# Mutating a minibinder against ribosomal protein uL22

The target is the bacterial large ribosomal subunit protein uL22.

Target sequence: MPLRERGEALKNETPHTYALARARYVRMSPRKVRRVVDLIRGKSLEEARAILRYTPHRAARVVAKVLESAAANGINDDRKNMLEDRMYVKAAFVDEGPALKRALPRARGSAHMIKKRTSHITIVVGEKNG

Starting binder sequence: HERYYFFEIQIGDTIYWVLIIVELLDDGTIIIYVVIDTNFGDRRTFIFTIYPDGSIEAEEQEQD

Predicted structure:
């Protein structure tokens, strides 16, 4: 029987309120997504929305969707009840998903593979101390 | 089936933002992603795979 229920992680937890949302299997390379995510890290929710609205990058739409989902999770969760005007992008993670490989038919045995990278995007919103 | 855990840990001037994703696969395999970011821009991802026979693999995901 385990003597500790996730106790090691609990000792290091920060007591601040946060909400998050994650999009998986986005058909976009991590490098492309990071360019957009890096623009909003640390920004207020309102600033992040403005940045994404005017960013001419394909990833901006996906990142905006994840941002809005994270905000909604914080506002609508009765236990969190986060205030929209105090929200900011506390953290943003882009990690690599499985690569989608497209091989040419096996006509010659030696084929060039077309590697389509995917991403998982996580946005964590926090609340500014007021 | 997935579970997410998020932690903010400050050690000195460095703030670590840690995202842990635990995924249970149909065959009983458990995959744990540990995604770390800092206020100095350091990013690292570790992947731990726990197979049904109890064997464990660990790797660090390559950066771009």
């Amino acid at each position: 029987m385990p003597l500790r229920e996730r106790g090691e992680a609990l000792k290091n937890e920060t007591p601040h309120t946060y909400a998050l949302a994650r999009a998986r299997y986005v058909r976009m390379s991590p490098r492309k997504v990071r360019r957009v995510v890096d623009l909003i890290r640390g920004k207020s929710l309102e600033e992040a929305r403005a940045i994404l609205r005017y960013t001419p990058h394909r990833a901006a739409r996906v990142v905006a969707k994840v941002l809005e989902s994270a905000a909604a999770n914080g506002i609508n969760d009765d236990r969190k009840n986060m205030l929209e005007d105090r929200m900011y992008v506390k953290a943003a993670f882009v990690d690599e998903g499985p690569a989608l490989k497209r091989a040419l038919p096996r006509a010659r045995g030696s084929a060039h593979m077309i590697k389509k990278r995917t991403s998982h995007i996580t946005i964590v919103v926090g609340e500014k101390n007021g | 089936h997935e579970r997410y855990y998020f932690f903010e840990i400050q050690i000195g001037d460095t703030i670590y933002w840690v995202l842990i994703i635990v995924e249970l696969l149909d065959d009983g395999t458990i995959i744990i992603y540990v995604v770390i970011d800092t206020n100095f821009g350091d990013r690292r991802t570790f992947i731990f795979t726990i197979y049904p026979d109890g064997s464990i693999e660990a790797e660090e995901q390559e950066q771009d």

All structures and outcomes here are computed predictions, with no binding measured.

## The strands facing target Phe93 and its neighbors

Trial 1 applies Phe6Tyr/Val35Ile to the starting binder, the first parent sequence, and predicted binding is greatly reduced. Binder Phe6, on strand 1, normally sits among target Tyr18, Lys90, Ala91, Phe93 and Val124, while Val35, on strand 3, meets target Phe93 and Asp95. The added hydroxyl or methyl group may fit poorly, but the variant has no reliable pose to show which.

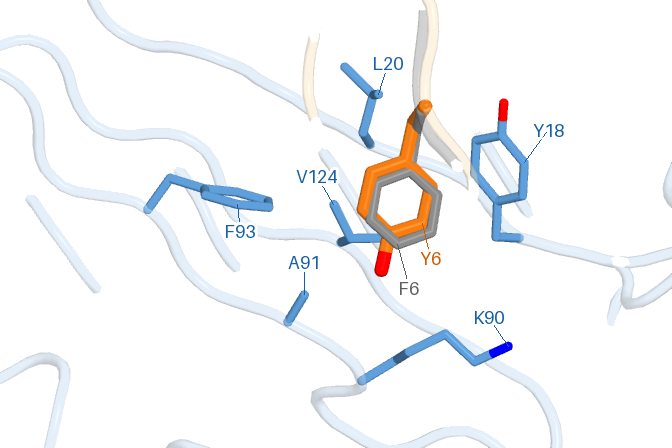
Phe6Tyr overlaid on the parent pose, with the old side chain gray, the new one orange, and target residues including Tyr18, Phe93 and Val124 blue. These views use one predicted model apiece and draw its polar contacts as dashes; the description keeps to bonds found in a majority of the models.

In trial 2, Asp37Lys/Glu62Gln/Asp64Asn scores below the parent sequence. The mutations remove the acids that link binder Asp37, on strand 3, to target Arg41 and binder Asp64, in the tail, to target Arg34; binder Glu62 only grazes target Glu96. The new pose is uncertain, though a more positive binder plausibly suits these arginines less.

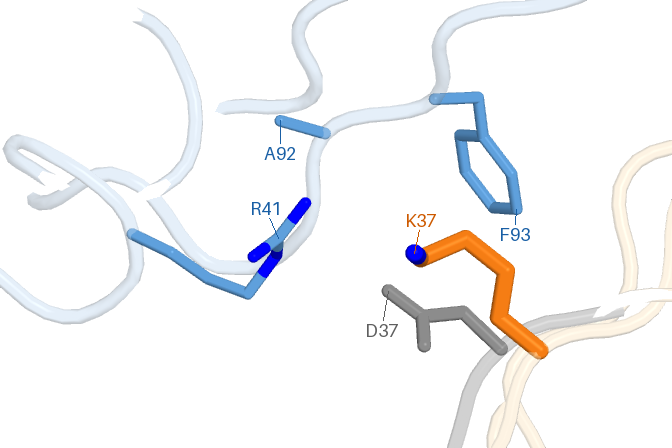
Asp37Lys with target Arg41, Ala92 and Phe93.

Trial 3, Glu8Phe, is expected to reduce affinity sharply. Binder Glu8, on strand 1, forms a salt bridge with target Lys90, which phenylalanine cannot do, and the variant is not placed with confidence. As the only mutation, it suggests that this charge pair matters.

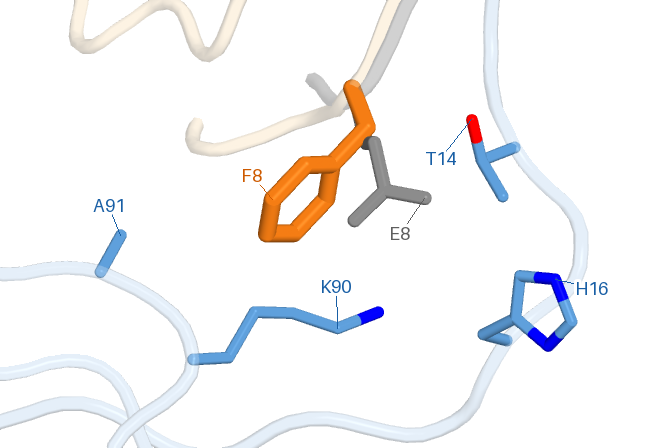
Glu8Phe overlaid on the parent pose, near target Thr14, His16, Lys90 and Ala91.

With Ile21Gln in trial 4, predicted binding is reduced. Binder Ile21, on strand 2, rests against target Arg22, and glutamine replaces that packing with a hydrogen bond to the same residue. Nonpolar contact with the long arginine side chain may be worth more than a bond that must compete with water.

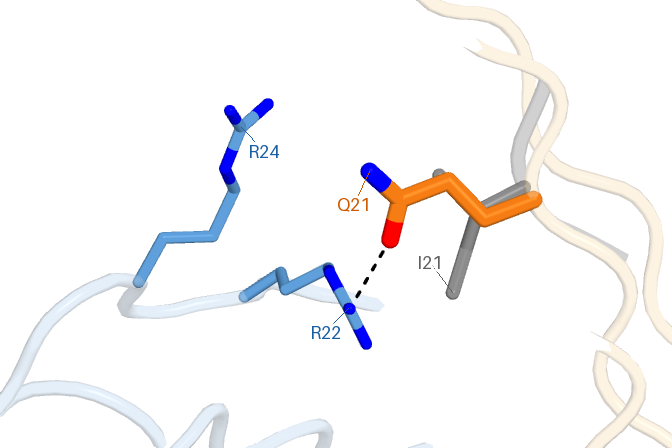
Ile21Gln with target Arg22 and Arg24.

Trial 5, Glu2Tyr/Leu19Ala/Val35Met, scores far below the parent sequence. Binder Glu2, on strand 1, loses the charge that pairs with target Arg24. Binder Leu19, on strand 2, loses most of the side chain covering target Phe93 and Thr122, while position 35 gains a flexible one beside that ring. No dependable pose emerges, and any of these changes could be responsible.

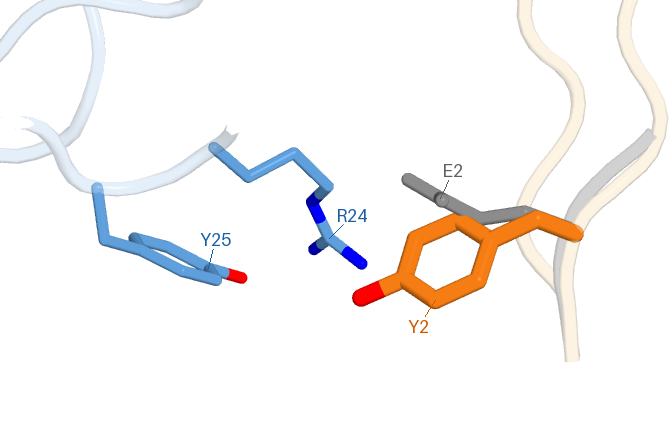
Glu2Tyr overlaid on the parent pose, near target Arg24 and Tyr25.

For Phe6Trp/Ile9Tyr/Val35Ala, trial 6, predicted binding is much reduced. Binder Ile9 has no consistent target contact, whereas binder Phe6 and Val35 both touch target Phe93. Enlarging one and shrinking the other may spoil that fit, although the new contacts are unresolved.

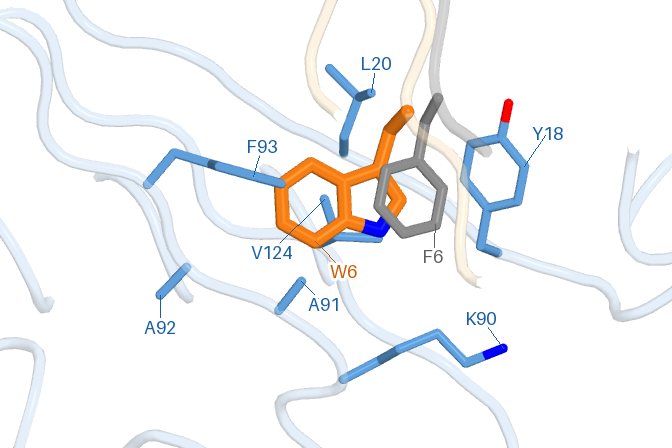
Phe6Trp overlaid on the parent pose, among target Tyr18, Lys90, Phe93 and Val124.

Trial 7 introduces Val18Pro, which is expected to reduce affinity greatly. Binder Val18 hardly reaches target Phe93, so direct contacts do not explain why the variant lacks a reliable pose. Proline has no backbone amide hydrogen and restricts backbone geometry, so it probably disturbs strand 2, where binder Trp17 and Leu19 both face target Phe93.

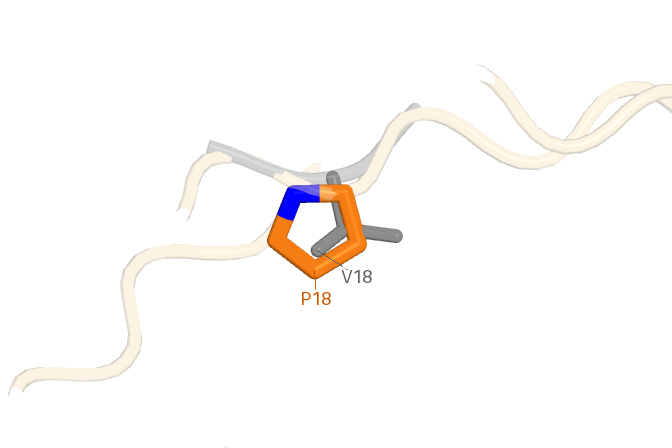
Val18Pro overlaid on the parent pose, with no target residue close enough to draw.

Trial 8 introduces Val35Leu, which is expected to enhance affinity greatly. Leucine touches the same target residues as valine, Phe93 and Asp95, and elsewhere binder Arg43 gains packing against target Arg34. Longer and branched farther from the backbone, leucine probably fills the space beside the ring more snugly. This variant becomes the parent sequence.

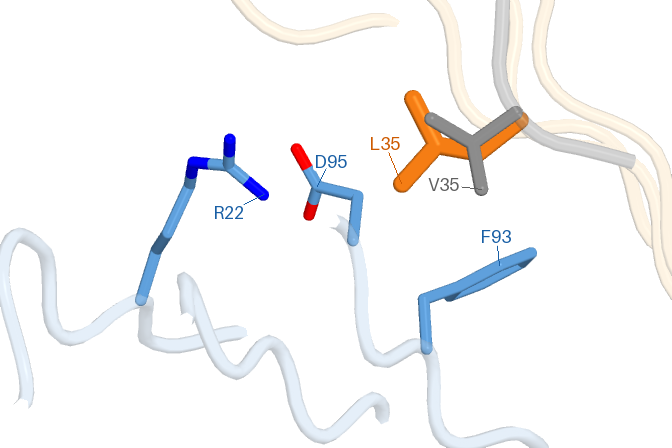
Val35Leu with target Arg22, Phe93 and Asp95.

## The charged rim and the hydrophobic center

In trial 9, Ile36Leu/Arg43Leu/Asp64Ala scores far below the new parent sequence. Binder Ile36 only brushes target Phe93. Binder Arg43, on strand 4, lies near the like charges of target Arg34 and Arg41, but also packs against Arg34, the salt-bridge partner of binder Asp64. Losing these contacts may outweigh any relief from repulsion; the pose is too uncertain to tell.

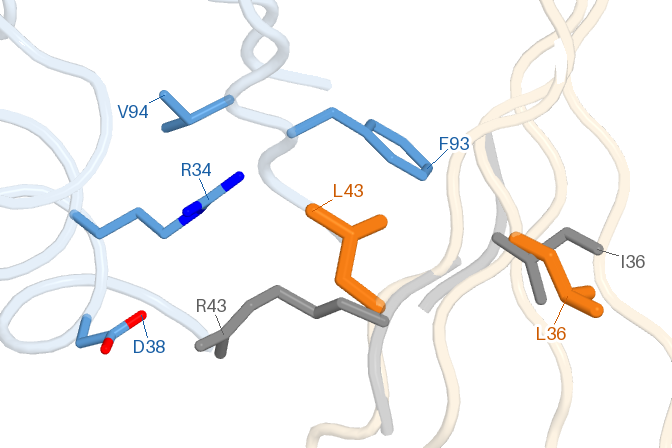
Arg43Leu and Ile36Leu overlaid on the parent pose, with target Arg34, Asp38, Phe93 and Val94.

Trial 10 combines Phe6Val/Val18Met/Glu23Ser, and predicted binding is sharply reduced. Valine probably cannot fill the space that binder Phe6 occupies between target Tyr18 and Phe93, and serine cannot keep the salt bridge from binder Glu23, on strand 2, to target Arg24. Binder Val18 has little contact to lose. The variant finds no convincing placement.

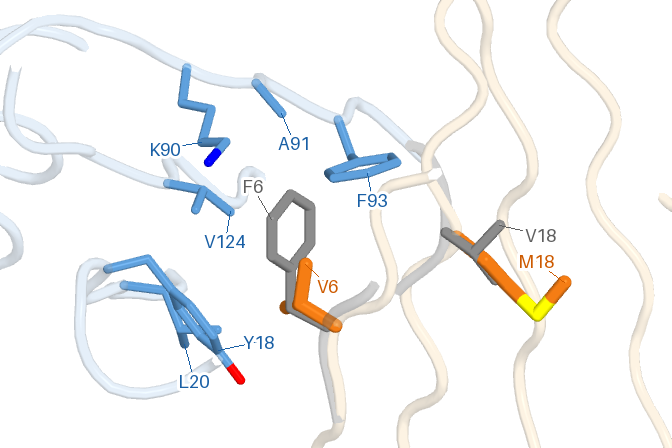
Phe6Val and Val18Met overlaid on the parent pose, with target Tyr18, Phe93 and Val124.

Phe6Lys/Leu35Tyr/Glu62Arg, trial 11, is expected to reduce affinity severely. It puts a charge and a bulky ring where binder Phe6 and Leu35 flank target Phe93, and reverses a tail charge near target Glu96. Burying lysine is usually costly, but the modelled complex is unreliable and the effects cannot be separated.

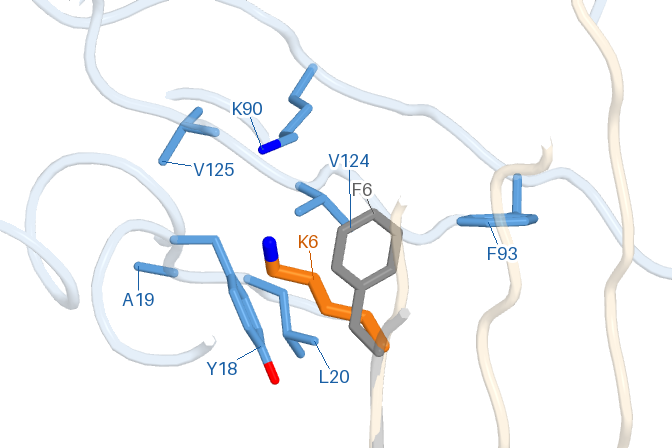
Phe6Lys overlaid on the parent pose, among target Tyr18, Lys90, Phe93 and Val124.

Trial 12, Glu2Asp/Glu62Arg, scores far below the parent sequence. Aspartate keeps the charge of binder Glu2 but may be too short to reach target Arg24. Binder Glu62 makes little contact, yet arginine there could be repelled by this basic target. There is no trustworthy pose to distinguish these explanations.

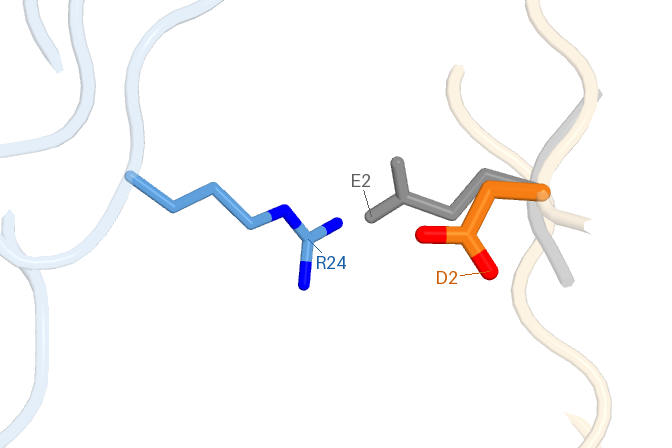
Glu2Asp overlaid on the parent pose, beside target Arg24.

With Phe6Leu/Ile21Gln/Asp37Trp in trial 13, predicted binding is greatly reduced. The binder gives up its aromatic ring beside target Tyr18, its nonpolar contact with target Arg22 and its salt bridge to target Arg41, and its placement becomes doubtful. Ile21Gln is unfavorable alone in trial 4, and the other mutations may add to that cost.

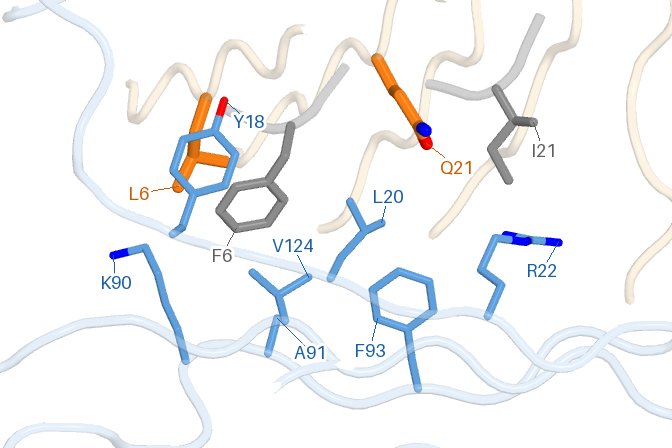
Phe6Leu and Ile21Gln with target Tyr18, Arg22, Phe93 and Val124.

In trial 14, Glu2Gln/Leu35Trp/Asp37Met is expected to reduce affinity by a wide margin. Neutralizing binder Glu2 and Asp37 rules out their salt bridges with target Arg24 and Arg41, and tryptophan may overfill the site beside target Phe93 and Asp95. Replacement contacts cannot be assigned with confidence.

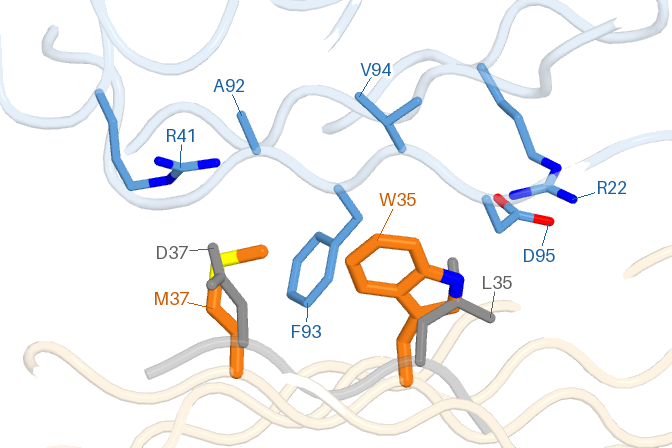
Leu35Trp and Asp37Met with target Arg41, Phe93 and Asp95.

## Binder strands 1 and 3 and their surroundings

Trial 15, Tyr4Leu/Asp37Asn, scores above the parent sequence. On strand 1, binder Leu4 keeps the tyrosine's contact with target Arg22 but loses target Leu20. Binder Asn37 stays against target Phe93 and exchanges the salt bridge with target Arg41 for a hydrogen bond to the backbone of target Ala92.

The pose also shifts: binder Glu2 gains a salt bridge to target Arg22, and binder Phe6 a backbone hydrogen bond to target Tyr18. In the tail, binder Gln61 releases target Glu96, and binder Gln63 loses a hydrogen bond to target Arg34. Asparagine's ability to donate a hydrogen bond may help, but neither mutation is tested alone. Both enter the parent sequence.

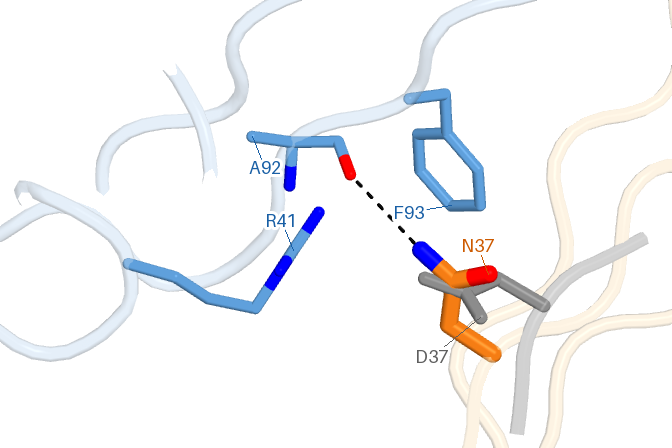
Asp37Asn with target Arg41, Ala92 and Phe93.

For Glu8Tyr/Ile11Asn in trial 16, predicted binding is much reduced. Binder Ile11 makes no lasting target contact, while binder Glu8 pairs with target Lys90. As in trial 3, an aromatic ring replaces that acid and the pose is poorly defined, which again points to the salt bridge, though Ile11Asn may contribute.

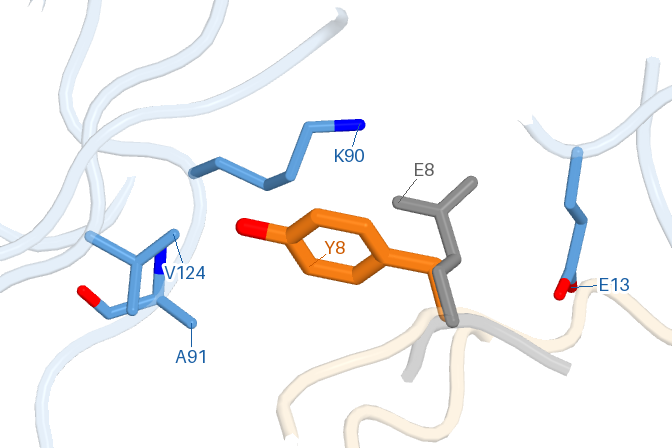
Glu8Tyr overlaid on the parent pose, near target Glu13, Lys90, Ala91 and Val124.

Leu35Asn/Arg43Asp, trial 17, scores far below the parent sequence. Aspartate could in principle attract target Arg34, but it removes the long binder side chain that rests there. Asparagine meanwhile puts a polar group where binder Leu35 covers target Phe93. Without a credible pose, lost packing at either site remains a possible cause.

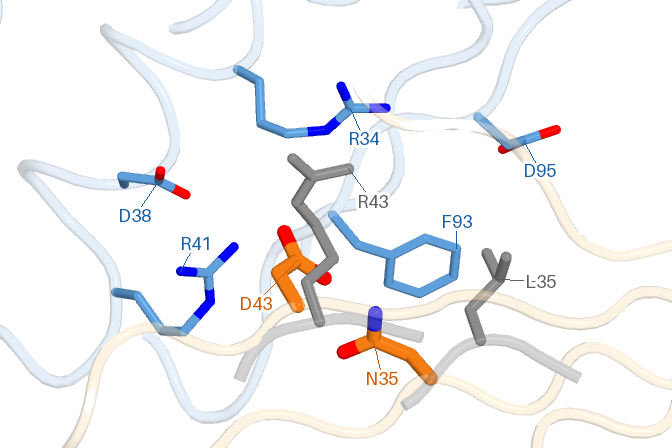
Arg43Asp and Leu35Asn with target Arg34, Arg41, Phe93 and Asp95.

Trial 18 makes Leu4Tyr/Ile21Val/Tyr33Arg, and predicted binding is improved. Binder Tyr4 recovers target Leu20 alongside Arg22, and binder Val21 keeps a nonpolar contact with that arginine. On strand 3, where Tyr33 has no consistent contact, binder Arg33 forms a salt bridge with target Asp95 and a hydrogen bond to the backbone of target Glu96, despite approaching the like charge of target Arg22.

As the pose shifts, binder Trp17 settles against target Phe93 and binder Gln61 regains target Glu96, while binder Phe6 loses its backbone bond to target Tyr18. The new arginine is a plausible contributor, but the gain belongs to the mutations as a set, and all are kept.

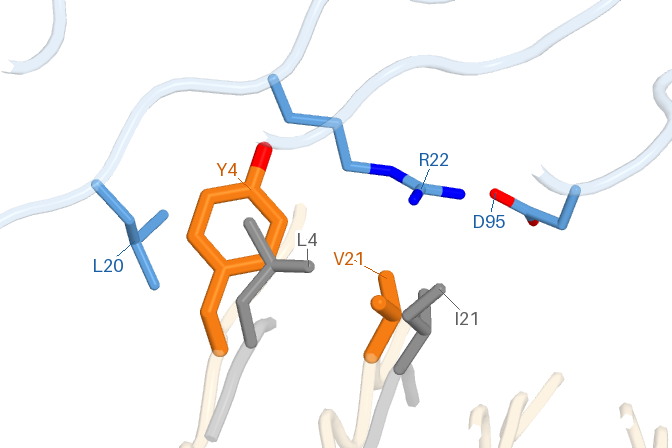
Leu4Tyr and Ile21Val with target Leu20, Arg22 and Asp95.

## The whole interface

The best design overall is that of trial 18, which differs from the start by Ile21Val/Tyr33Arg/Val35Leu/Asp37Asn. Its predicted binding is greatly improved over the start, and its interface is modelled with confidence.

Final binder sequence: HERYYFFEIQIGDTIYWVLIVVELLDDGTIIIRVLINTNFGDRRTFIFTIYPDGSIEAEEQEQD

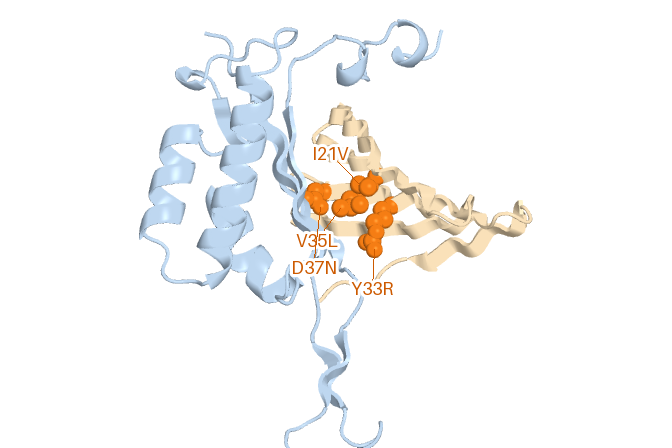
The final complex, with the target pale blue, the binder pale orange and side chains that differ from the start as orange spheres.

The predictions favor a hydrophobic center around target Phe93, built from binder Phe6, Trp17, Leu19 and Leu35. Leucine at position 35 is the only gain isolated by a single mutation. Every other replacement there, and every replacement of Phe6, scores lower, though always alongside other mutations.

Around this center, the favored binder matches the target's charges: Glu2 and Glu23 face target Arg24, Glu8 faces target Lys90, and Arg33 faces target Asp95. Binder Tyr4 and a nonpolar residue at position 21 lie against target Arg22, and binder Asn37 offers an amide to the target backbone.

The predictions argue most directly against proline within strand 2, an aromatic residue in place of binder Glu8, and glutamine at binder position 21. More tentatively, they discourage shortening or neutralizing binder Glu2, and stripping away the contacts that strand 4 and the tail make near target Arg34.